User: The target is a Sigma-70 region 3 domain protein from Eubacteriales, and the binder is a nanobody.

Target: MHDDFYQMYLEEMGNIPPCTRDEQERLLKEAAEGRKEAKKRLVEGNLRTALEYAREYDGRGVLITDLVQEANMALMMAVEEFSAMENGRLAFDSFTGRKIREALTAAVEEQQSACQTGEELAARVNVLQKVSQALAGELGREATVEELADKMKMSVEEIKGIMKMAMDAMSMNAETMDLEALAEVEGIEITEDEAAEDYDYEE

Starting nanobody: QVQLVESGGGLVRTGGSLRLSCAASGSISRINAFKWYRQAPGLQREWIATIARRYSTVYASSVEGRFTGSRENEETVYLYLNNLEPEDTAVYYCEVIIGKLLPSYWGQGTQVTVSS

Co-folded model of the target and the binder:
């Protein structure tokens, strides 16, 4: 049951044949002419290569499904960039490989930086939770976001921003944070769509 | 579920300018890229620009230097059409790319007509 989405991806990708050398050369010419279907086929026909690159970066703090998404985006953008070039002598495989590795390296570095920021965010959320509990004890009811903001000498937007960043950061693993308790402070809704969709790590 | 609305087309004289917009709604996934295309009567659809997260905008050579793409926010992009010529007359389409497998969705198009 672990990683069912990754297994589904492998099955779907396994049904898509890689480009042959001759097919790729034809498709590159068609893509340079701006043909959408050629660009789409170039991406599809190189998904296995993108997966191989993504696997090289596994175990460095980014989920394999996120690495695959970054590799596939880099592949798509490499096809767009290569097709916009007026030089047909560039080696497509070397160009795309370099772009994919650059994107995967950036994703790992961003995650490592966000890990440090995540520790700072967790500390801020812990303080917020403790103040909320203390204020509820004083008031005999749940504090509003405005009351919490006043107690902490922060704006309402800052507190809502912390809550949103916490929910975004925990979209894959809500177990490390008490998101329901945070949402109850102001009645902020936490939707499954937001939690399920946010596999990308952002600044 | 994803809906795209292109707008901003219209009639303009040669040398004029327009701003097209593409707004996505109902999206649950993070939008990875917006692509602009155009289709003149009797011709094949032509890719003209790609606006993607974390990437510089890429342009077709036919429009580079005259058209500028920008992202207003997560769901909206603009395409600024400058120094328009009659050959730029076409229906302009937006495509969004979302999710891990990069599925895409298309809008209905907006007409741009450049008179001489």
């Amino acid at each position: 049951m672990h990683d069912d989405f990754y297994q589904m991806y492998l099955e779907e990708m396994g049904n898509i044949p890689p480009c042959t050398r001759d097919e790729q050369e034809r498709l590159l010419k068609e893509a340079a002419e701006g043909r959408k279907e050629a660009k789409k086929r170039l991406v599809e026909g190189n998904l296995r290569t993108a997966l191989e690159y993504a696997r090289e970066y596994d175990g460095r703090g980014v989920l394999i499904t996120d690495l695959v998404q970054e590799a596939n985006m880099a592949l798509m953008m490499a096809v767009e960039e290569f097709s916009a070039m007026e030089n047909g002598r560039l080696a497509f495989d070397s160009f795309t490989g370099r772009k994919i590795r650059e994107a995967l390296t950036a994703a790992v570095e961003e995650q490592q930086s966000a890990c440090q920021t995540g520790e700072e965010l967790a500390a801020r959320v812990n303080v917020l939770q403790k103040v909320s509990q203390a204020l509820a004890g004083e008031l005999g009811r749940e504090a509003t976001v405005e009351e919490l903001a006043d107690k902490m000498k922060m704006s309402v937007e800052e507190i809502k921003g912390i809550m949103k960043m916490a929910m975004d950061a925990m979209s894959m693993n809500a177990e490390t944070m008490d998101l329901e308790a945070l949402a109850e402070v102001e009645g902020i809704e936490i939707t499954e769509d937001e939690a399920a969709e946010d596999y990308d790590y952002e600044e | 579920q994803v809906q795209l609305v292109e707008s901003g087309g219209g009639l303009v004289r040669t040398g004029g300018s327009l701003r097209l917009s593409c707004a996505a709604s109902g999206s649950i996934s993070r939008i990875n890229a917006f692509k602009w295309y155009r289709q003149a009567p009797g011709l094949q659809r032509e890719w003209i620009a790609t606006i993607a997260r974390r990437y510089s905008t890429v342009y077709a050579s036919s429009v580079e230097g005259r058209f500028t793409g920008s992202r207003e926010n997560e769901e909206t992009v603009y395409l600024y059409l400058n120094n328009l010529e009659p050959e730029d007359t076409a229906v302009y389409y937006c495509e969004v790319i979302i999710g891990k497998l990069l599925p895409s969705y298309w809008g209905q198009g907006t007409q741009v007509t450049v008179s001489s």

How does this design sit on the target?

Expert: All structures and outcomes here are computed, not measured. Numbering is sequential along each chain, not by an antibody scheme.

The nanobody lies across a helical surface. Its CDR2 residues T50, A52 and Y55 gather around target M77, while in CDR3, I97 meets target M76 and L101 meets target Y9. Salt bridges link binder K35 to target E80, binder R54 to target E70 and E110, and binder E95 to target K36.

User: Taking the best design so far as the parent each time, what does S27E do?

Expert: It is computed to be neutral, so the parent stays. Neither serine nor glutamate makes a lasting target contact from this CDR1 position.

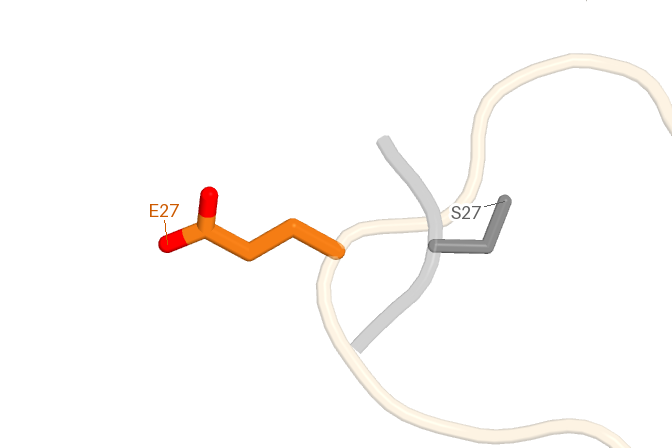
S27E, with the old side chain gray and the new one orange; target residues, blue in close-ups, are too distant to appear. Here and below, any dashes link polar atoms that lie close in one sampled model; the description keeps to bonds found in a majority of the models.

User: What about L101K?

Expert: The modelled interaction gets much weaker. The parent's leucine rests against target Y9, whereas the mutant cannot be placed reliably. A charged side chain probably suits this hydrophobic contact poorly.

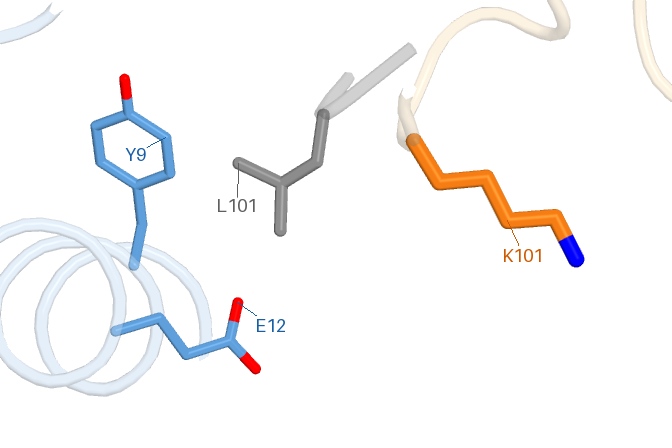
L101K overlaid on the parent's pose, with target Y9 and E12.

User: How does A33Y+S56Y fare?

Expert: This pair is computed to be strongly unfavorable. In the parent, CDR1's A33 grazes target M76 and CDR2's S56 grazes target M77; the mutant has no dependable pose. There may be too little room for the rings, though neither substitution can be blamed individually.

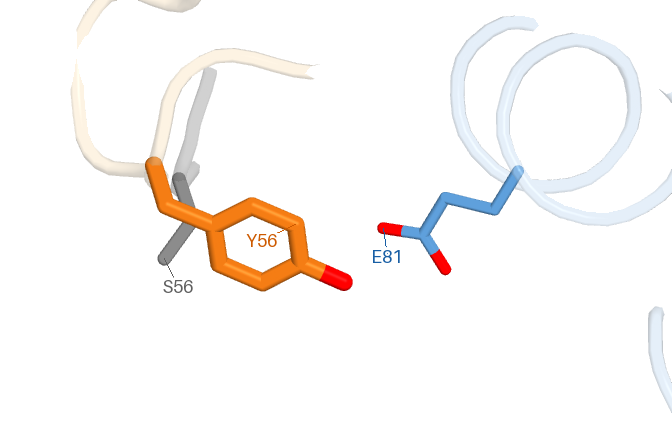
S56Y from the double mutant, overlaid on the parent's pose, with target E81.

User: And T50I+Y55T?

Expert: The modelled interaction becomes far weaker. Both original CDR2 residues lie against target M77, with T50 also reaching target E80, and the mutant's placement is uncertain. Losing the ring, enlarging residue 50, or both could be responsible.

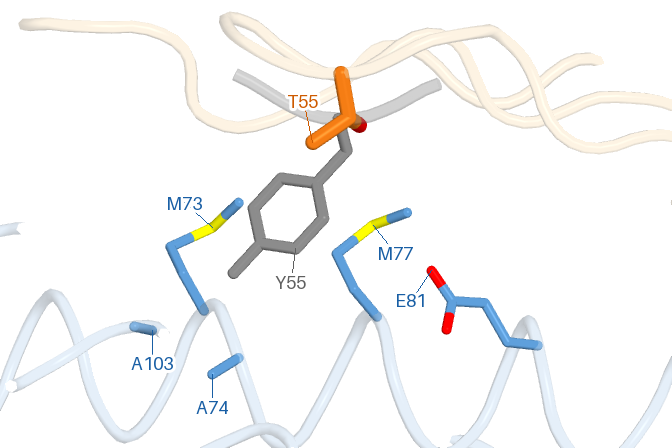
Y55T from the double mutant, overlaid on the parent's pose, with target M73, A74, M77, E81 and A103.

User: What happens with Y55F+K100L?

Expert: The modelled interaction gets much stronger, and this mutant becomes the parent. Where Y55 met target M77, F55 nestles among target M73, A74, M77 and A103. In CDR3, K100 lay against target Q69, while L100 meets target N72 and M76.

The pose shifts, bringing binder L101 against target E12, M13 and L47. Binder W47 loses its hydrogen bond to target E80, and binder I97 and L102 leave target M76 and N72, respectively. Both substitutions remove polar groups, plausibly suiting this methionine-rich surface, but their shares are not separated here.

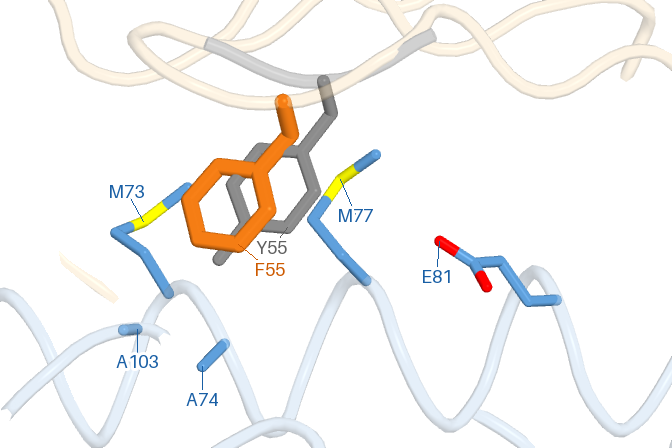
Y55F among target M73, A74, M77, E81 and A103.

User: What does S56Y do alone on this parent?

Expert: It is computed to be unfavorable. Serine brushes target M77, but tyrosine finds no stable partner and the nanobody adopts a different pose. The ring may not fit the parent's arrangement.

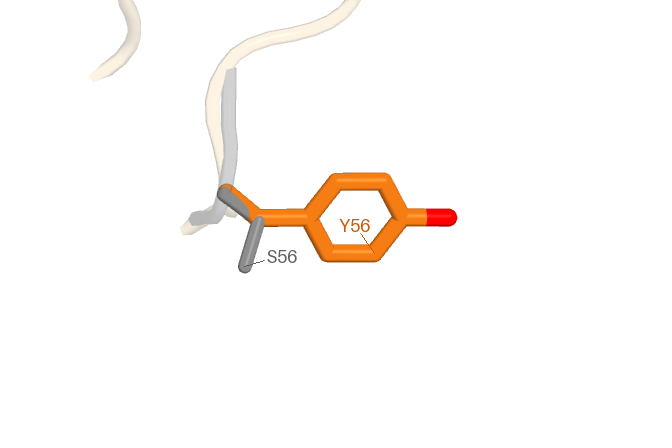
S56Y with the parent overlaid on the new pose and no target residue near enough to draw.

User: And S56A?

Expert: The modelled interaction is essentially unchanged, so S56 stays. Alanine skims target M77 just as serine does, suggesting that small size matters more here than the hydroxyl.

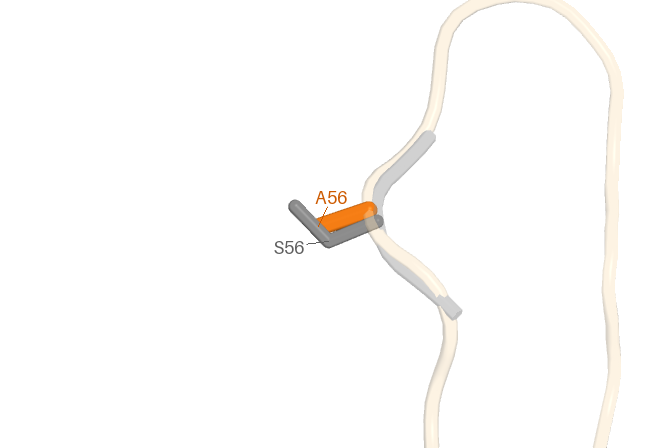
S56A, with no target residue near enough to draw.

User: How about N32T?

Expert: This CDR1 substitution is computed to be neutral and is not kept. Asparagine hydrogen-bonds to target Q69 and touches target M73; threonine gives up that bond and lies against target M73 and M76. Binder A33 also replaces binder K35 against target M76. The gains may offset the losses.

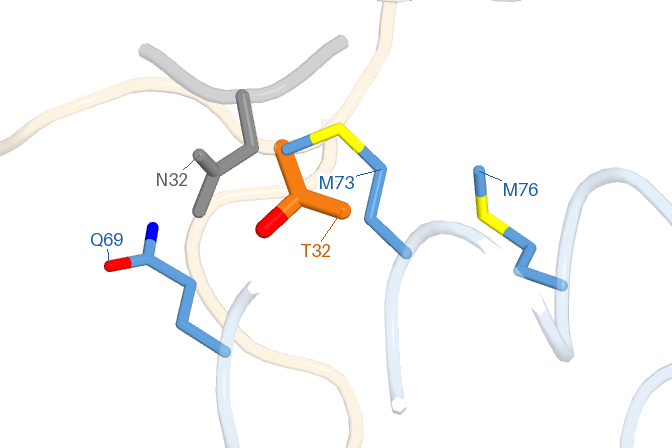
N32T with target Q69, M73 and M76.

User: What does P103K do?

Expert: It is computed to be favorable and joins the parent. Neither proline nor lysine holds a target contact at this CDR3 position, so direct contacts do not explain the gain.

Elsewhere, binder W47 regains its hydrogen bond to target E80, and binder I97 returns to target M76. Binder L100 trades packing against target N72 and M76 for target Y9, while binder L101 leaves target L47. Removing proline may let the loop settle differently.

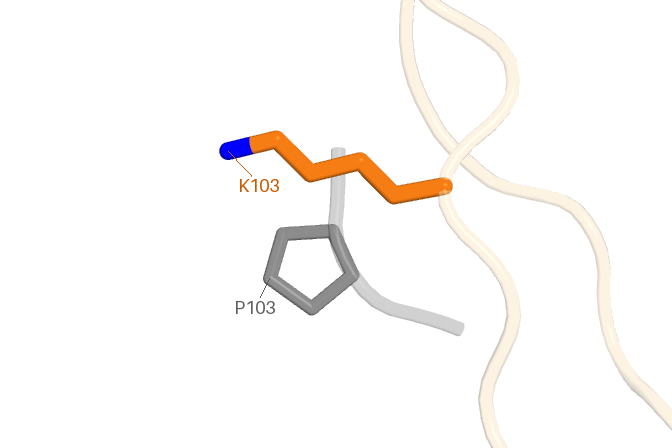
P103K, with no target residue close enough to appear.

User: What about A52S?

Expert: The modelled interaction gets much weaker. Alanine in CDR2 sits against target M77, whereas serine only grazes target M73. Binder W47 loses its hydrogen bond to target E80, and binder V58 parts from target E81. A hydroxyl is probably costly in this snug, nonpolar spot.

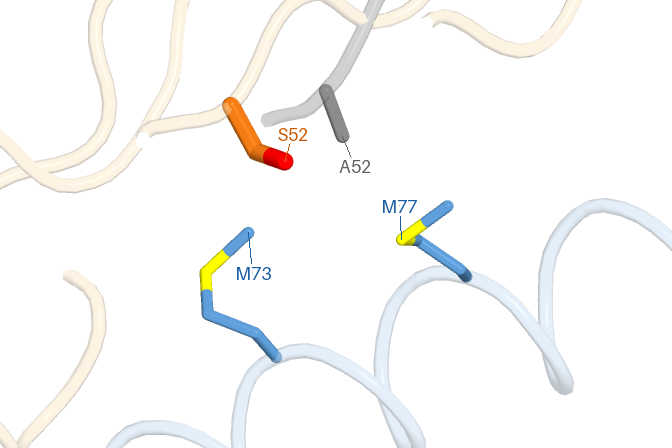
A52S beside target M73 and M77.

User: How does V58I fare?

Expert: The modelled interaction gets stronger, so I58 is carried forward. Valine contacts target M77 and E81 from CDR2, and isoleucine keeps both while reaching target E80. The extra carbon seems to fill space usefully, even though binder K35 leaves target M76 and binder W47 loses its hydrogen bond to target E80.

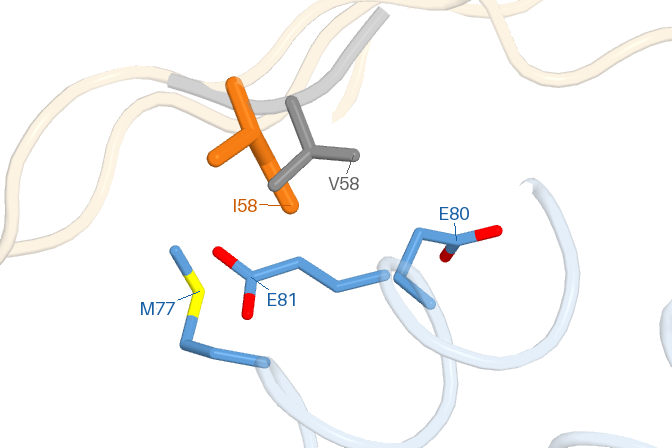
V58I against target M77, E80 and E81.

User: And L100F+L102F?

Expert: Together they are computed to be strongly unfavorable. Binder L100 lies against target F5, Y9, V68 and Q69, with a backbone hydrogen bond to target N72. F100 exchanges target V68 for T65 and loses that bond. F102 keeps leucine's contacts with target N72 and M76 and adds M73.

Binder I97 also loses target M76, and binder L101 loses target M13. The added bulk may disturb how CDR3 sits, though this mutant cannot apportion the damage.

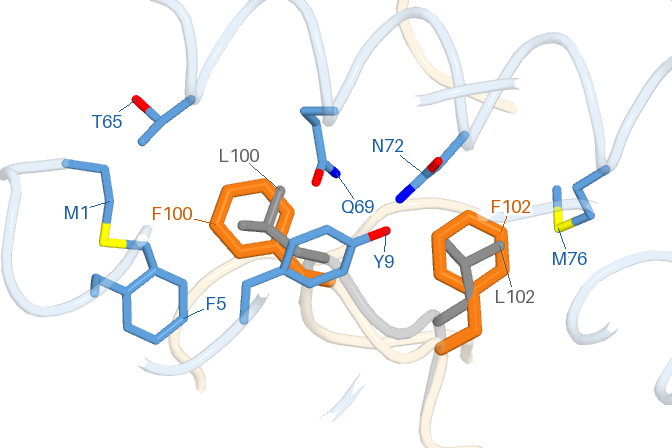
L100F+L102F with target residues including F5, Y9, T65, Q69, N72 and M76.

User: What happens with R30K+F55V?

Expert: This mutant has a weaker modelled interaction. In CDR1, R30 has no lasting contact and K30 merely brushes target Q69. V55 retains only a glancing touch on target M77, where F55 also engages target M73, A74 and A103. That lost packing is the likelier cause, but it is not isolated.

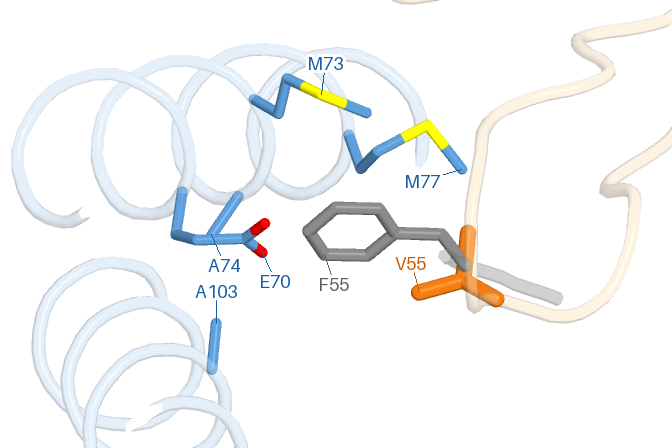
F55V from the double mutant, with target E70, M73, A74, M77 and A103.

User: How about I58L?

Expert: The modelled interaction holds about level, and I58 stays. Leucine keeps target M77 and E80 but loses E81, while binder L102 picks up target M73. Either of these larger aliphatic side chains appears to serve.

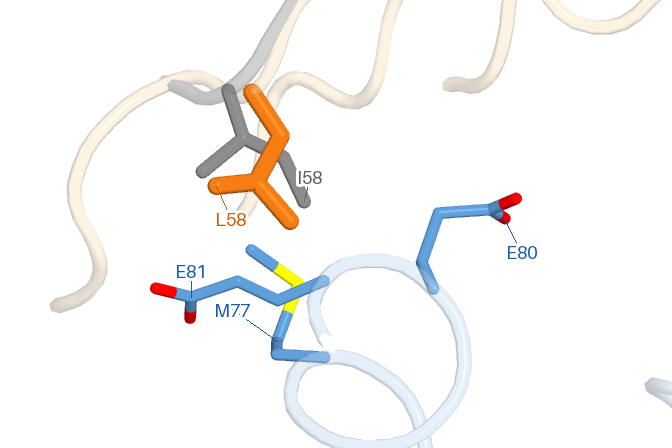
I58L with target M77, E80 and E81.

User: What does F55Y do?

Expert: The reversion is computed to be unfavorable. Tyrosine keeps target M77 and hydrogen-bonds to the backbone of target A74, but gives up phenylalanine's packing against target M73, A74 and A103. Binder K35 regains target M76, while binder R54 loses its salt bridge to target E70.

This isolates a preference for phenylalanine in this parent. The hydroxyl probably keeps the ring from seating fully, at a cost its hydrogen bond does not repay.

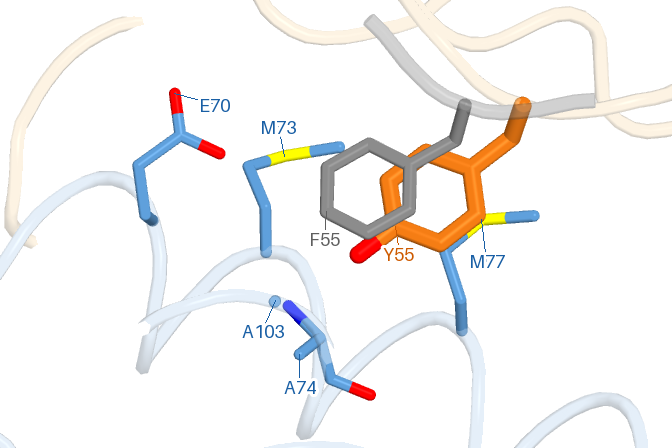
F55Y with target E70, M73, A74, M77 and A103.

User: And L102F alone?

Expert: The modelled interaction gets weaker, so L102 stays. Phenylalanine retains leucine's contacts with target N72 and M76 and adds target V43 and M73. Those contacts do not explain the decline; the rigid ring may simply fit less comfortably.

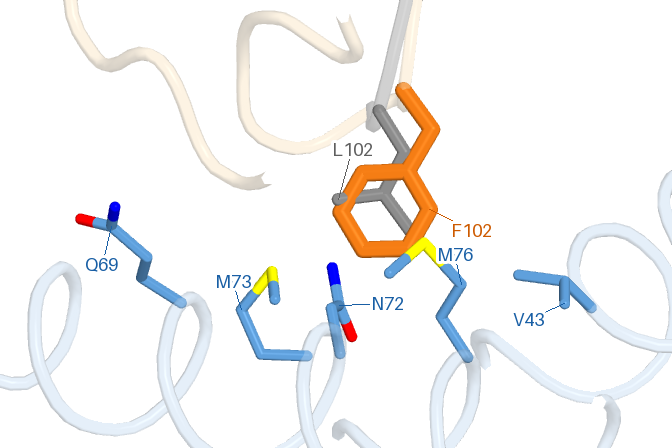
L102F with target V43, Q69, N72, M73 and M76.

User: Which design comes out best overall?

Expert: It is Y55F+V58I+K100L+P103K. Its interface is confidently predicted, and its modelled interaction is much stronger than the starting design's.

Final nanobody: QVQLVESGGGLVRTGGSLRLSCAASGSISRINAFKWYRQAPGLQREWIATIARRFSTIYASSVEGRFTGSRENEETVYLYLNNLEPEDTAVYYCEVIIGLLLKSYWGQGTQVTVSS

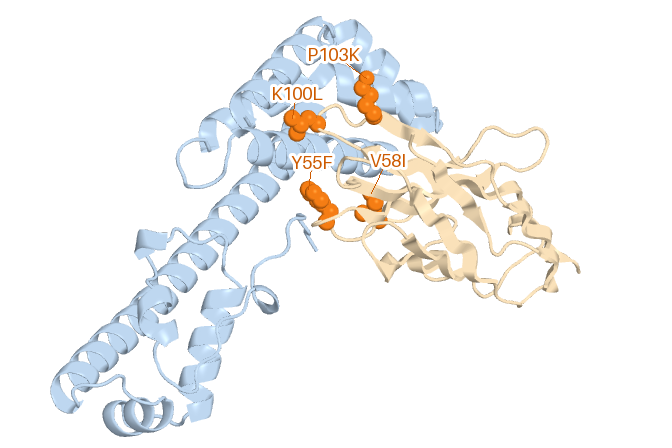
The whole final complex, with the target pale blue, the binder pale orange and side chains that differ from the start as orange spheres.

User: What does this target want from a binder?

Expert: The predictions favor closely fitted nonpolar side chains around target M73, M76 and M77. In CDR2, that means alanine at 52, phenylalanine at 55, a small residue at 56, and isoleucine or leucine at 58. In CDR3, they favor leucines at 100 to 102, spanning from target F5, Y9 and M13 to N72 and M76, although position 100 is never changed alone. Lysine is preferred to proline at 103, perhaps through loop shape.

Around that core, the best design keeps salt bridges from binder K35 to target E80 and from binder R54 to target E70 and E110, though neither binder residue is varied.

The predictions argue against lysine at binder position 101, hydroxyls at 52 or 55, and aromatic rings at 56 or 102. Shrinking residue 55 also looks harmful, but that evidence comes only from double mutants. On this surface, fit appears to matter more than an extra contact or hydrogen bond.